# Shaping a nanobody against NAC domain-containing protein 79-like

The target is NAC domain-containing protein 79-like, from Rubiaceae.

Target sequence: MRFRPTDEELIRDYLRLRFWDLPITPAGIINDENVYNYPPDLLRKRWCGHDDRRMYFFTNLEMKDKSIINARHSVGEVGYWKATQAQAKITKNHPTLGTKTPLSYYKFVLDKNGKKVGRKQNWLMQEYTLPDNRSLDGELVLCVVYSHEKGKKKLPS

Starting nanobody, numbered sequentially along the chain: EVQLVESGGGLVEAGGSLRLSCVASGLIKSIKIMAWFRQVPGQEREFVSHISLKSSVPYYADSVKGRFTISRDNAKNAMYLQMNELKPDDTAVYYCAAPATWRNSTGTTIWKKFWGQGTQVTVSS

Modelled complex:
Amino acid sequence: MRFRPTDEELIRDYLRLRFWDLPITPAGIINDENVYNYPPDLLRKRWCGHDDRRMYFFTNLEMKDKSIINARHSVGEVGYWKATQAQAKITKNHPTLGTKTPLSYYKFVLDKNGKKVGRKQNWLMQEYTLPDNRSLDGELVLCVVYSHEKGKKKLPS
Amino acid sequence: EVQLVESGGGLVEAGGSLRLSCVASGLIKSIKIMAWFRQVPGQEREFVSHISLKSSVPYYADSVKGRFTISRDNAKNAMYLQMNELKPDDTAVYYCAAPATWRNSTGTTIWKKFWGQGTQVTVSS
């Protein structure tokens, strides 16, 4: 049994409910965690969910956490998330239900000259927002974090 | 620190109209969104509509689309819900709600949701 909500379901049935402190069924299926405080490897240790391939978090964004240029979002001094595409609208025959932004994780490493550079990792994120402006400090977002394994394997049928 | 006061509820025949008002006071600069919810006794509160104060973009639950219109008057710090083509199923206590975000004296971000007392809407056949 897989937990795989659609983009619309994530906004309507999870993010909006959590934003208004309304009950989510089942309770605890999405964890409260600031994903930008930890590298993805540590996020996996902190996450308690049913699907080991995707982690779902509610995050309250701070103004310092919103990237102005290239939508970069630092994770301490160890790495950063960088937007790979512009924010996309999520619609269903109506005005926009919300938006989503894809990000990739980069880890800081040293090059030949000892200079810090970002090395892209196999960690991806989708960040979902409600259809209000993002000027609010502490804006609640929903983050879906997952990785791609090299030499992909098919699931048993 | 934010107070929300609803008004405009009452008894109306099916097919009729009502206009709800919500006036906000207190730390109103910390409010970016205002919303309407409704509740039938014994049920969870149901989302009805919200409006972004910056963009004025409204959003509606499927059950009220095309019949209800949310609007705002920034000069009066007021939000309205125009309810048309009312049905008996719209009978509920209607609540105004607003989230507020601010920084306290130590720089910590505070997040709190404020609710009004509710106003009864009753739709008779």

All structures and changes in binding described here are computational predictions, not experimental observations.

## The CDR loops and their neighbours

Round 1 pairs Y59L in CDR2 with A98W in CDR3, and the variant outperforms the starting design in silico. The binder's Tyr59 lies against target Arg16 and Leu97; leucine keeps Leu97 and trades the arginine for Pro95, a nonpolar setting that plausibly suits it. Binder Trp98, for all its size, only grazes target Trp20, as the alanine does, while binder Lys54 gains contact with target Asp132. The two mutations cannot be credited separately, and both enter the parent sequence, the best design so far.

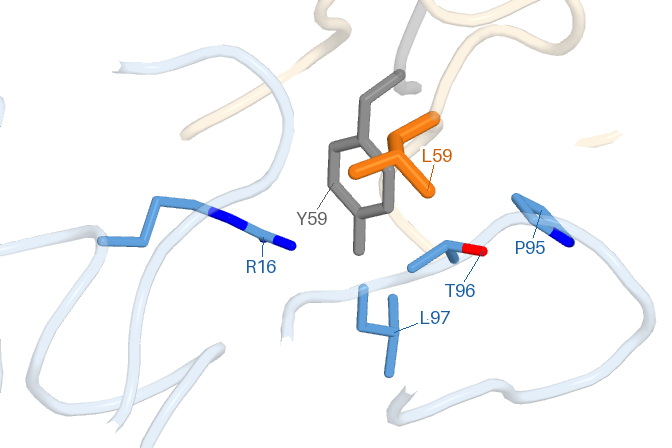
Y59L beside target Arg16, Pro95 and Leu97, with the old side chain gray, the new one orange and target residues blue. Dashes in these pictures mark polar contacts in a single prediction; a bond that most other predictions lack is treated as absent in the text.

Round 2 tries I33V in CDR1 and R103H in CDR3, and ranks lower, so the parent sequence stands. Valine retains the isoleucine's contact with target Asp132 and adds Trp20, while histidine, like arginine, is only marginally in reach of target Asp137. The nanobody also shifts on the target, and the local contacts do not explain the decline.

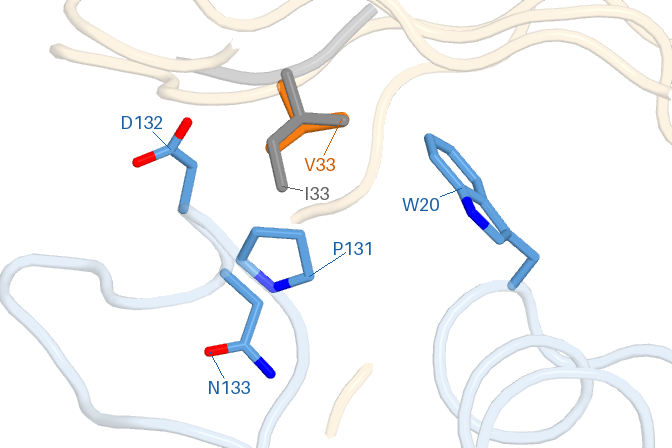
I33V with target Trp20, Pro131, Asp132 and Asn133.

In round 3, with K32R and P99A, the modelled interaction gets much stronger, and both mutations are kept. The contacts offer little reason. Binder Lys32 hydrogen-bonds to the backbone of target Arg134, whereas the arginine merely brushes that residue and Asp132. Binder Ala99 meets target Phe19 and Trp20 just as the proline does. Removing the proline ring may let CDR3 settle better against this aromatic pair, but neither mutation is tested alone.

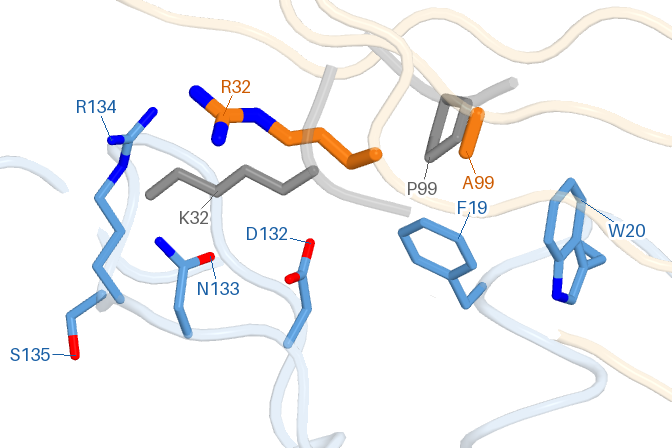
K32R and P99A with target Phe19, Trp20 and the stretch from Asp132 to Ser135.

## Around the target's Trp20

Round 4 introduces A97I and T101D, both in CDR3, and the calculation strongly disfavors them. Isoleucine still rests on target Trp20, but binder Trp115 loses its contact with that ring, suggesting that the branched side chain crowds the site. Binder position 101, previously without a lasting contact, brings a carboxylate to the edge of target Leu136. Gains elsewhere, including a salt bridge from binder Asp62 to target Lys92, do not compensate, and the pair is dropped.

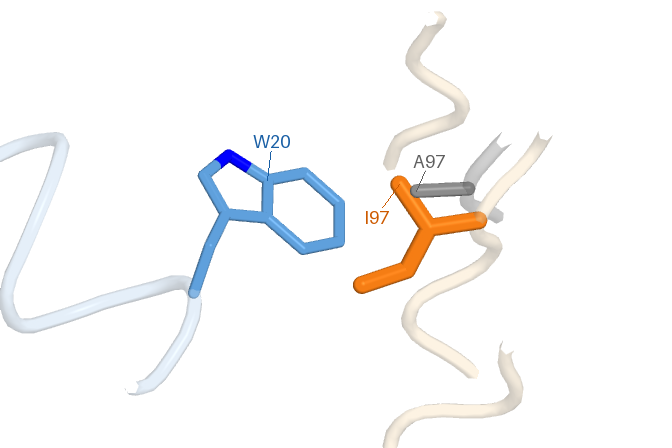
A97I next to target Trp20.

Round 5 combines R32Y, A97L and T109N and underperforms the parent sequence in silico. Tyrosine gives up the arginine's light contact with target Asp132 and Arg134, and asparagine skims target Asp137 much as threonine does, along with Leu136. Leucine stays on target Trp20, but the binder's framework residues Glu44 and Arg45 come away from target Pro23 and Leu22. Bulk at binder position 97 is again a suspect, and none of these mutations is retained.

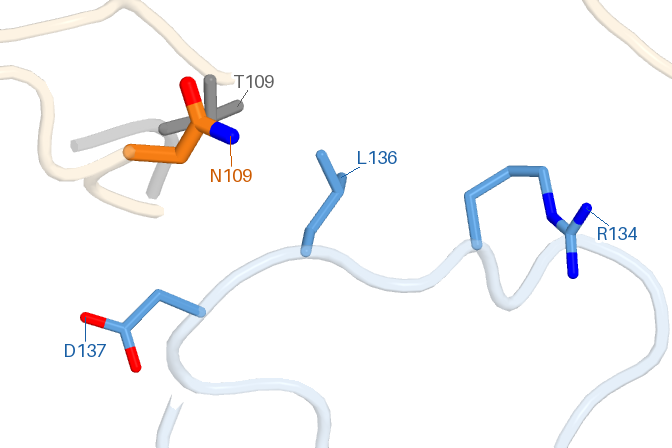
T109N near target Arg134, Leu136 and Asp137.

R32K, P58Y and A97Y make up round 6, which is predicted to be severely damaging and is discarded. The variant cannot be placed reliably on the target, so there are no new contacts to read. In the parent sequence, Arg32 and Pro58 touch the target only lightly, while Ala97 sits directly on target Trp20. A phenol ring may simply not fit where that methyl group does.

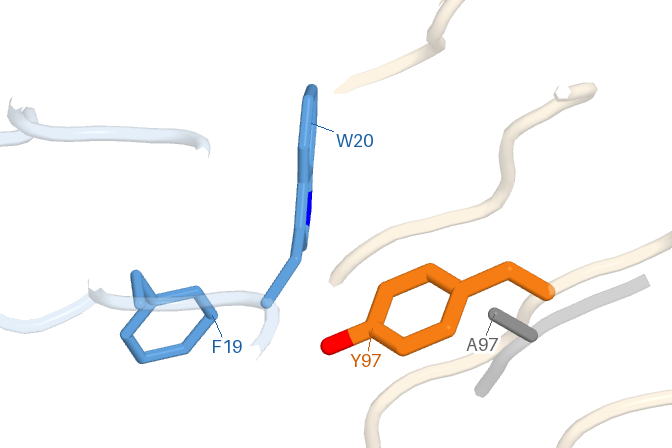
A97Y with target Phe19 and Trp20.

## The rim and the Phe19 side of the helix

Round 7 brings L59V and T101N, which are predicted to be tolerated, with essentially no change. Valine exchanges the leucine's firm contact with target Leu97 for glancing ones across Arg16, Pro95, Thr96 and Leu97. Asparagine just reaches target Asp137, where threonine has no steady partner. This rim appears to allow some variation, but without a gain the parent sequence is unchanged.

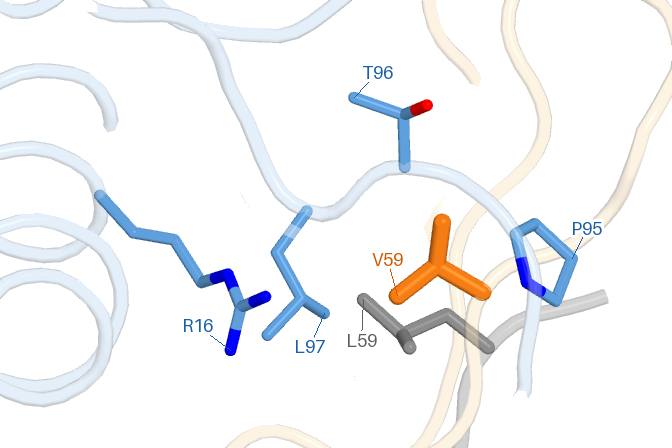
L59V among target Arg16, Pro95, Thr96 and Leu97.

With R32F, K54R and A99K in round 8, the modelled interaction gets weaker, and the set is left behind. Phenylalanine lies more fully along target Asp132 to Arg134 than the arginine it replaces, and binder position 54 moves from the edge of target Asp132 onto Arg134. Binder Lys99 still meets target Phe19 and Trp20, but binder Trp111 and Lys113 no longer nestle against Phe19. A long, charged side chain may disturb its neighbours on this aromatic patch.

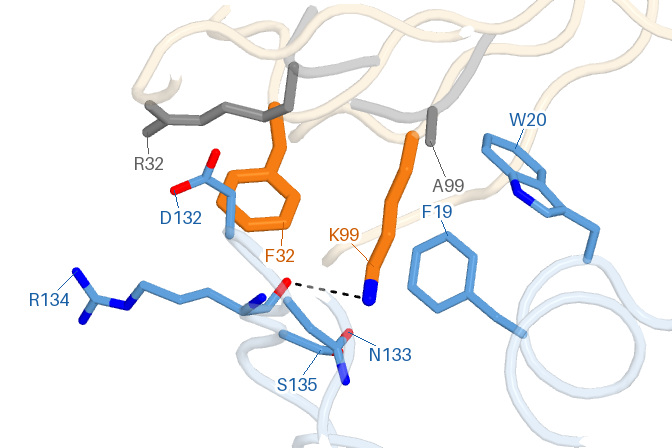
A99K and R32F with target Phe19, Trp20 and Asp132 to Ser135.

Round 9 tests L59R, T109S and K113E; it ranks far lower and is not carried forward. No dependable binding geometry emerges, so any explanation must come from the parent sequence. There, binder Lys113 lies across target Phe19 and Trp20, hydrogen-bonds to the Phe19 backbone and forms a salt bridge with Asp21. Glutamate would set a negative charge against that aspartate, a likely penalty, though placing arginine beside target Leu97 could also contribute.

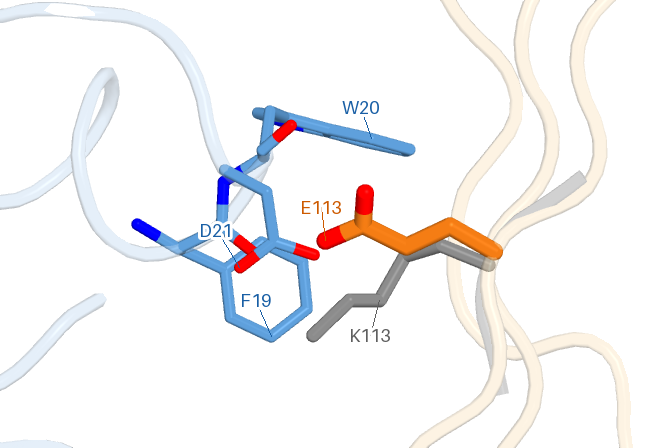
K113E, with the variant laid onto the earlier design's pose, beside target Phe19, Trp20 and Asp21.

Round 10 returns to I33V, now with P58T, and the calculation favors it, so both join the parent sequence. In this model valine keeps target Trp20 but lacks the isoleucine's contacts with Phe19 and Asp132, and threonine grazes target Pro95 as proline does. A thinner set of contacts does not account for the gain. Since I33V also appears in the lower-ranked round 2, the accompanying mutation or the surrounding sequence evidently matters.

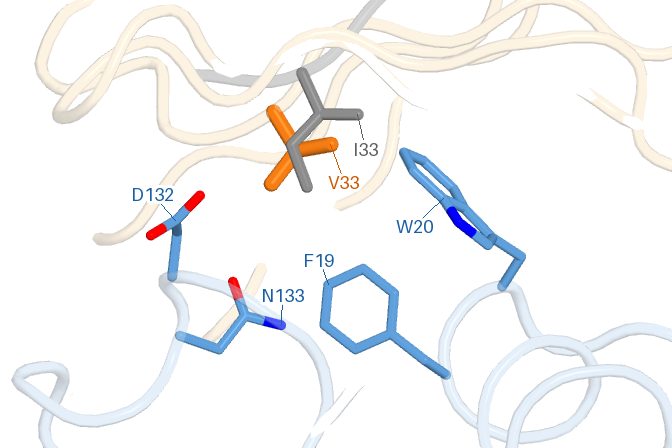
I33V with target Phe19, Trp20, Asp132 and Asn133.

Round 11 alters CDR3 with R103P and W111T and ranks about level with the parent sequence, which stays in place. Proline loses the arginine's faint contact with target Met63. Threonine keeps target Phe19 but gives up the tryptophan's contacts with Asn133 and Leu136 and its hydrogen bond to the Gly138 backbone. Those interactions may be worth less than they look, unless the two mutations offset each other.

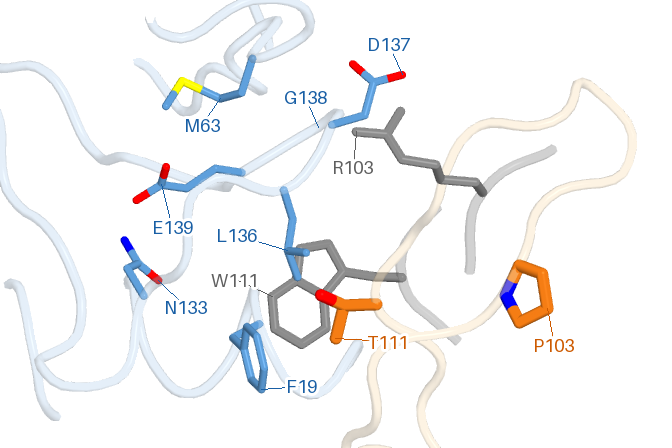
W111T and R103P with target Phe19, Met63, Asn133 and Leu136 to Glu139.

## The target's Asp132 loop and Asp21

Round 12 carries S52Y, V57Q and R103I, a combination predicted to be advantageous, and it becomes the parent sequence. Tyrosine forgoes the serine's hydrogen bond to target Asp132 but covers both that residue and Pro131; aromatic rings often sit well on proline. Glutamine remains peripheral, and isoleucine has no steady target contact. Meanwhile binder Arg32 gains a salt bridge to target Asp132 and settles against Arg134 despite their like charges. The benefit may therefore be partly indirect.

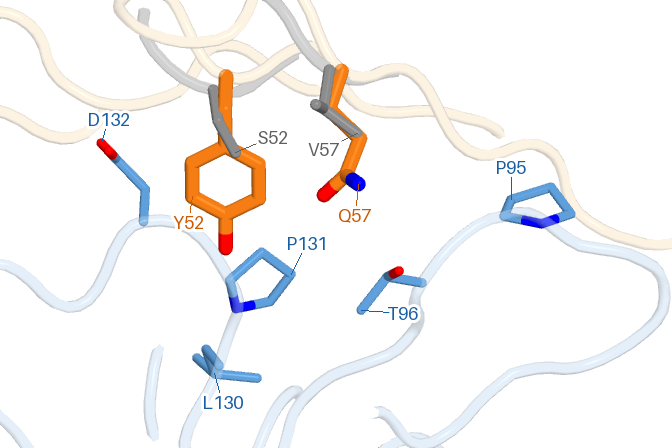
S52Y and V57Q with target Pro95, Thr96, Pro131 and Asp132.

R32F and K113Y, in round 13, underperform by a wide margin in silico and are set aside. Binder Arg32 by now forms salt bridges with target Asp132 and Glu139 and hydrogen-bonds to the Asp132 backbone; phenylalanine only leans on Asp132 and Asn133. Tyrosine preserves the lysine's backbone hydrogen bond and its contacts with target Phe19 and Trp20, but not the salt bridge to Asp21. Both sites stay occupied yet lose their charge pairing, which probably explains the cost.

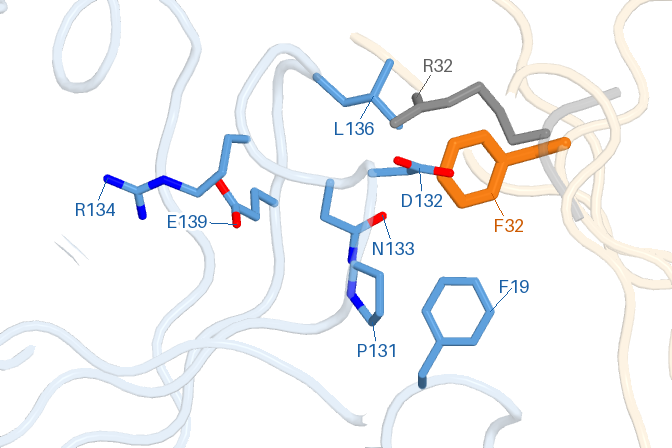
R32F with target Asp132, Asn133, Arg134 and Glu139.

Round 14 makes A35T and K113I, and the modelled interaction gets much weaker, so neither is kept. Threonine touches target Trp20 as alanine does, though it needs more room. Isoleucine also retains Trp20 but loses the lysine's hold on target Phe19 and Asp21. Binder Arg32 loses its salt bridges as well, so the disturbance seems to spread beyond the mutated sites.

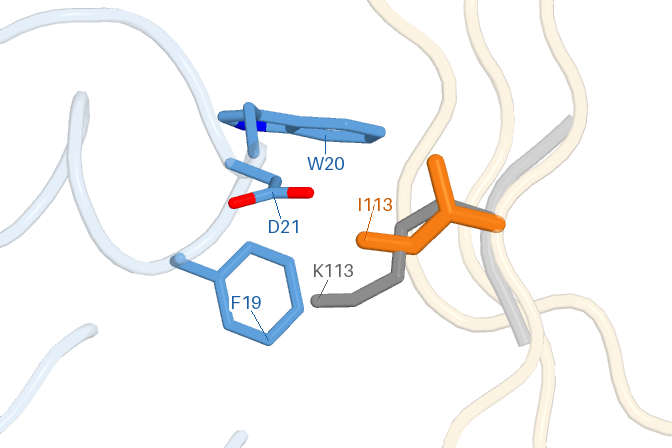
K113I beside target Phe19, Trp20 and Asp21.

Round 15 pairs Y52F with A97N and ranks far lower than the parent sequence, which is retained. Both side chains keep their partners: target Pro131 and Asp132 for phenylalanine, and target Trp20 for asparagine. The visible loss is the salt bridge between binder Arg32 and target Asp132. A larger, polar residue at binder position 97 fits the earlier signs of crowding, but the missing tyrosine hydroxyl cannot be excluded.

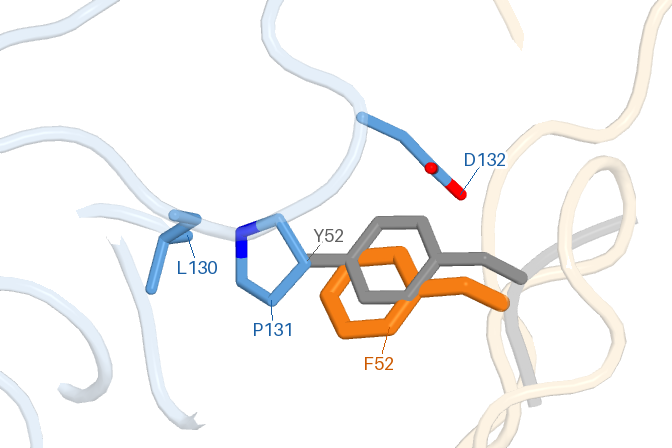
Y52F against target Leu130, Pro131 and Asp132.

In round 16, T101I and K113R are disfavored by the calculation and are not adopted. Isoleucine gains a nonpolar contact with target Leu136. Arginine reproduces the lysine's interactions with target Phe19 and Trp20, yet makes no salt bridge to Asp21, and binder Arg32 loses its grip on target Asp132 and Arg134. Positive charge alone may be insufficient at binder position 113, where the lysine's length and compact tip could matter too.

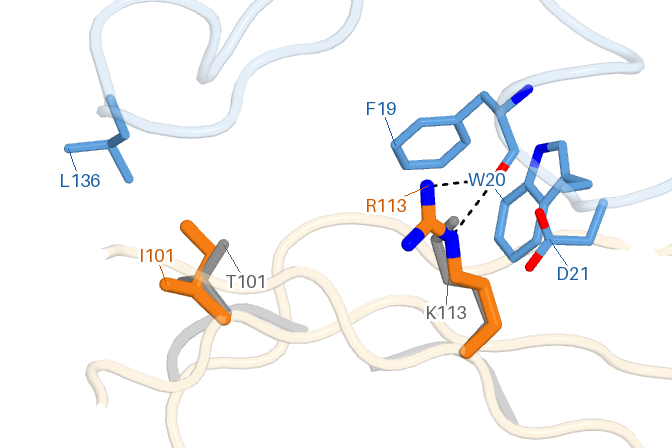
K113R and T101I with target Phe19, Trp20, Asp21 and Leu136.

Round 17 applies V33I and T109S, which are predicted to be damaging, leaving the parent sequence as it is. Isoleucine contacts target Phe19 and Trp20, as valine does in the current model. Binder Thr109 rests on target Asp137 and hydrogen-bonds to it through the backbone, whereas serine only brushes Asp137 and Gly138. The threonine's methyl group may help hold the loop in place, although binder Arg32 also loses its salt bridge to target Asp132, and either mutation could be responsible.

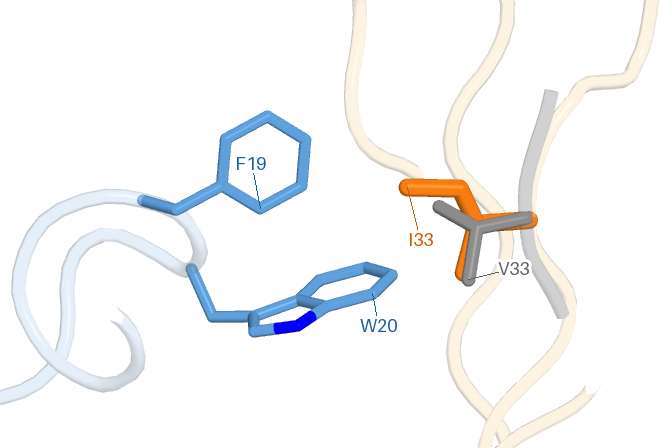
V33I next to target Phe19 and Trp20.

## The whole interface

The best design is the one from round 12, which ranks far higher than the start and carries K32R, I33V, S52Y, V57Q, P58T, Y59L, A98W, P99A and R103I.

Final sequence: EVQLVESGGGLVEAGGSLRLSCVASGLIKSIRVMAWFRQVPGQEREFVSHIYLKSSQTLYADSVKGRFTISRDNAKNAMYLQMNELKPDDTAVYYCAWAATWINSTGTTIWKKFWGQGTQVTVSS

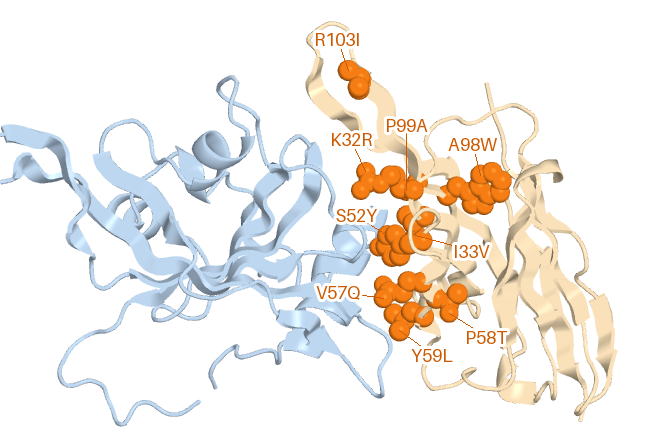
The final complex, with the target pale blue, the binder pale orange and side chains that differ from the start as orange spheres.

The predictions favor a binder that closely surrounds the target's helical Phe19 and Trp20. Small side chains at binder Val33, Ala35, Ala97 and Ala99 leave room for those rings, while framework Phe37 and Trp115 cover target Trp20 and Leu22. Alanine looks especially worth preserving at binder position 97: every variant with a larger residue there ranks lower, although each carries other mutations too.

Beside this core, the calculation favors well-placed positive charges, with binder Lys113 reaching target Asp21 and binder Arg32 reaching target Asp132 and Glu139. The best design supports them with Tyr52 on target Pro131, Thr109 on target Asp137 and an aliphatic residue at position 59 near target Leu97. Binder positions 101, 103 and 111 appear more forgiving.

The predictions argue against added bulk around target Trp20, against replacing binder Lys113 even with arginine, and against exchanging binder Arg32 for an aromatic ring that keeps surface contact but cannot pair with the target's acidic side chains.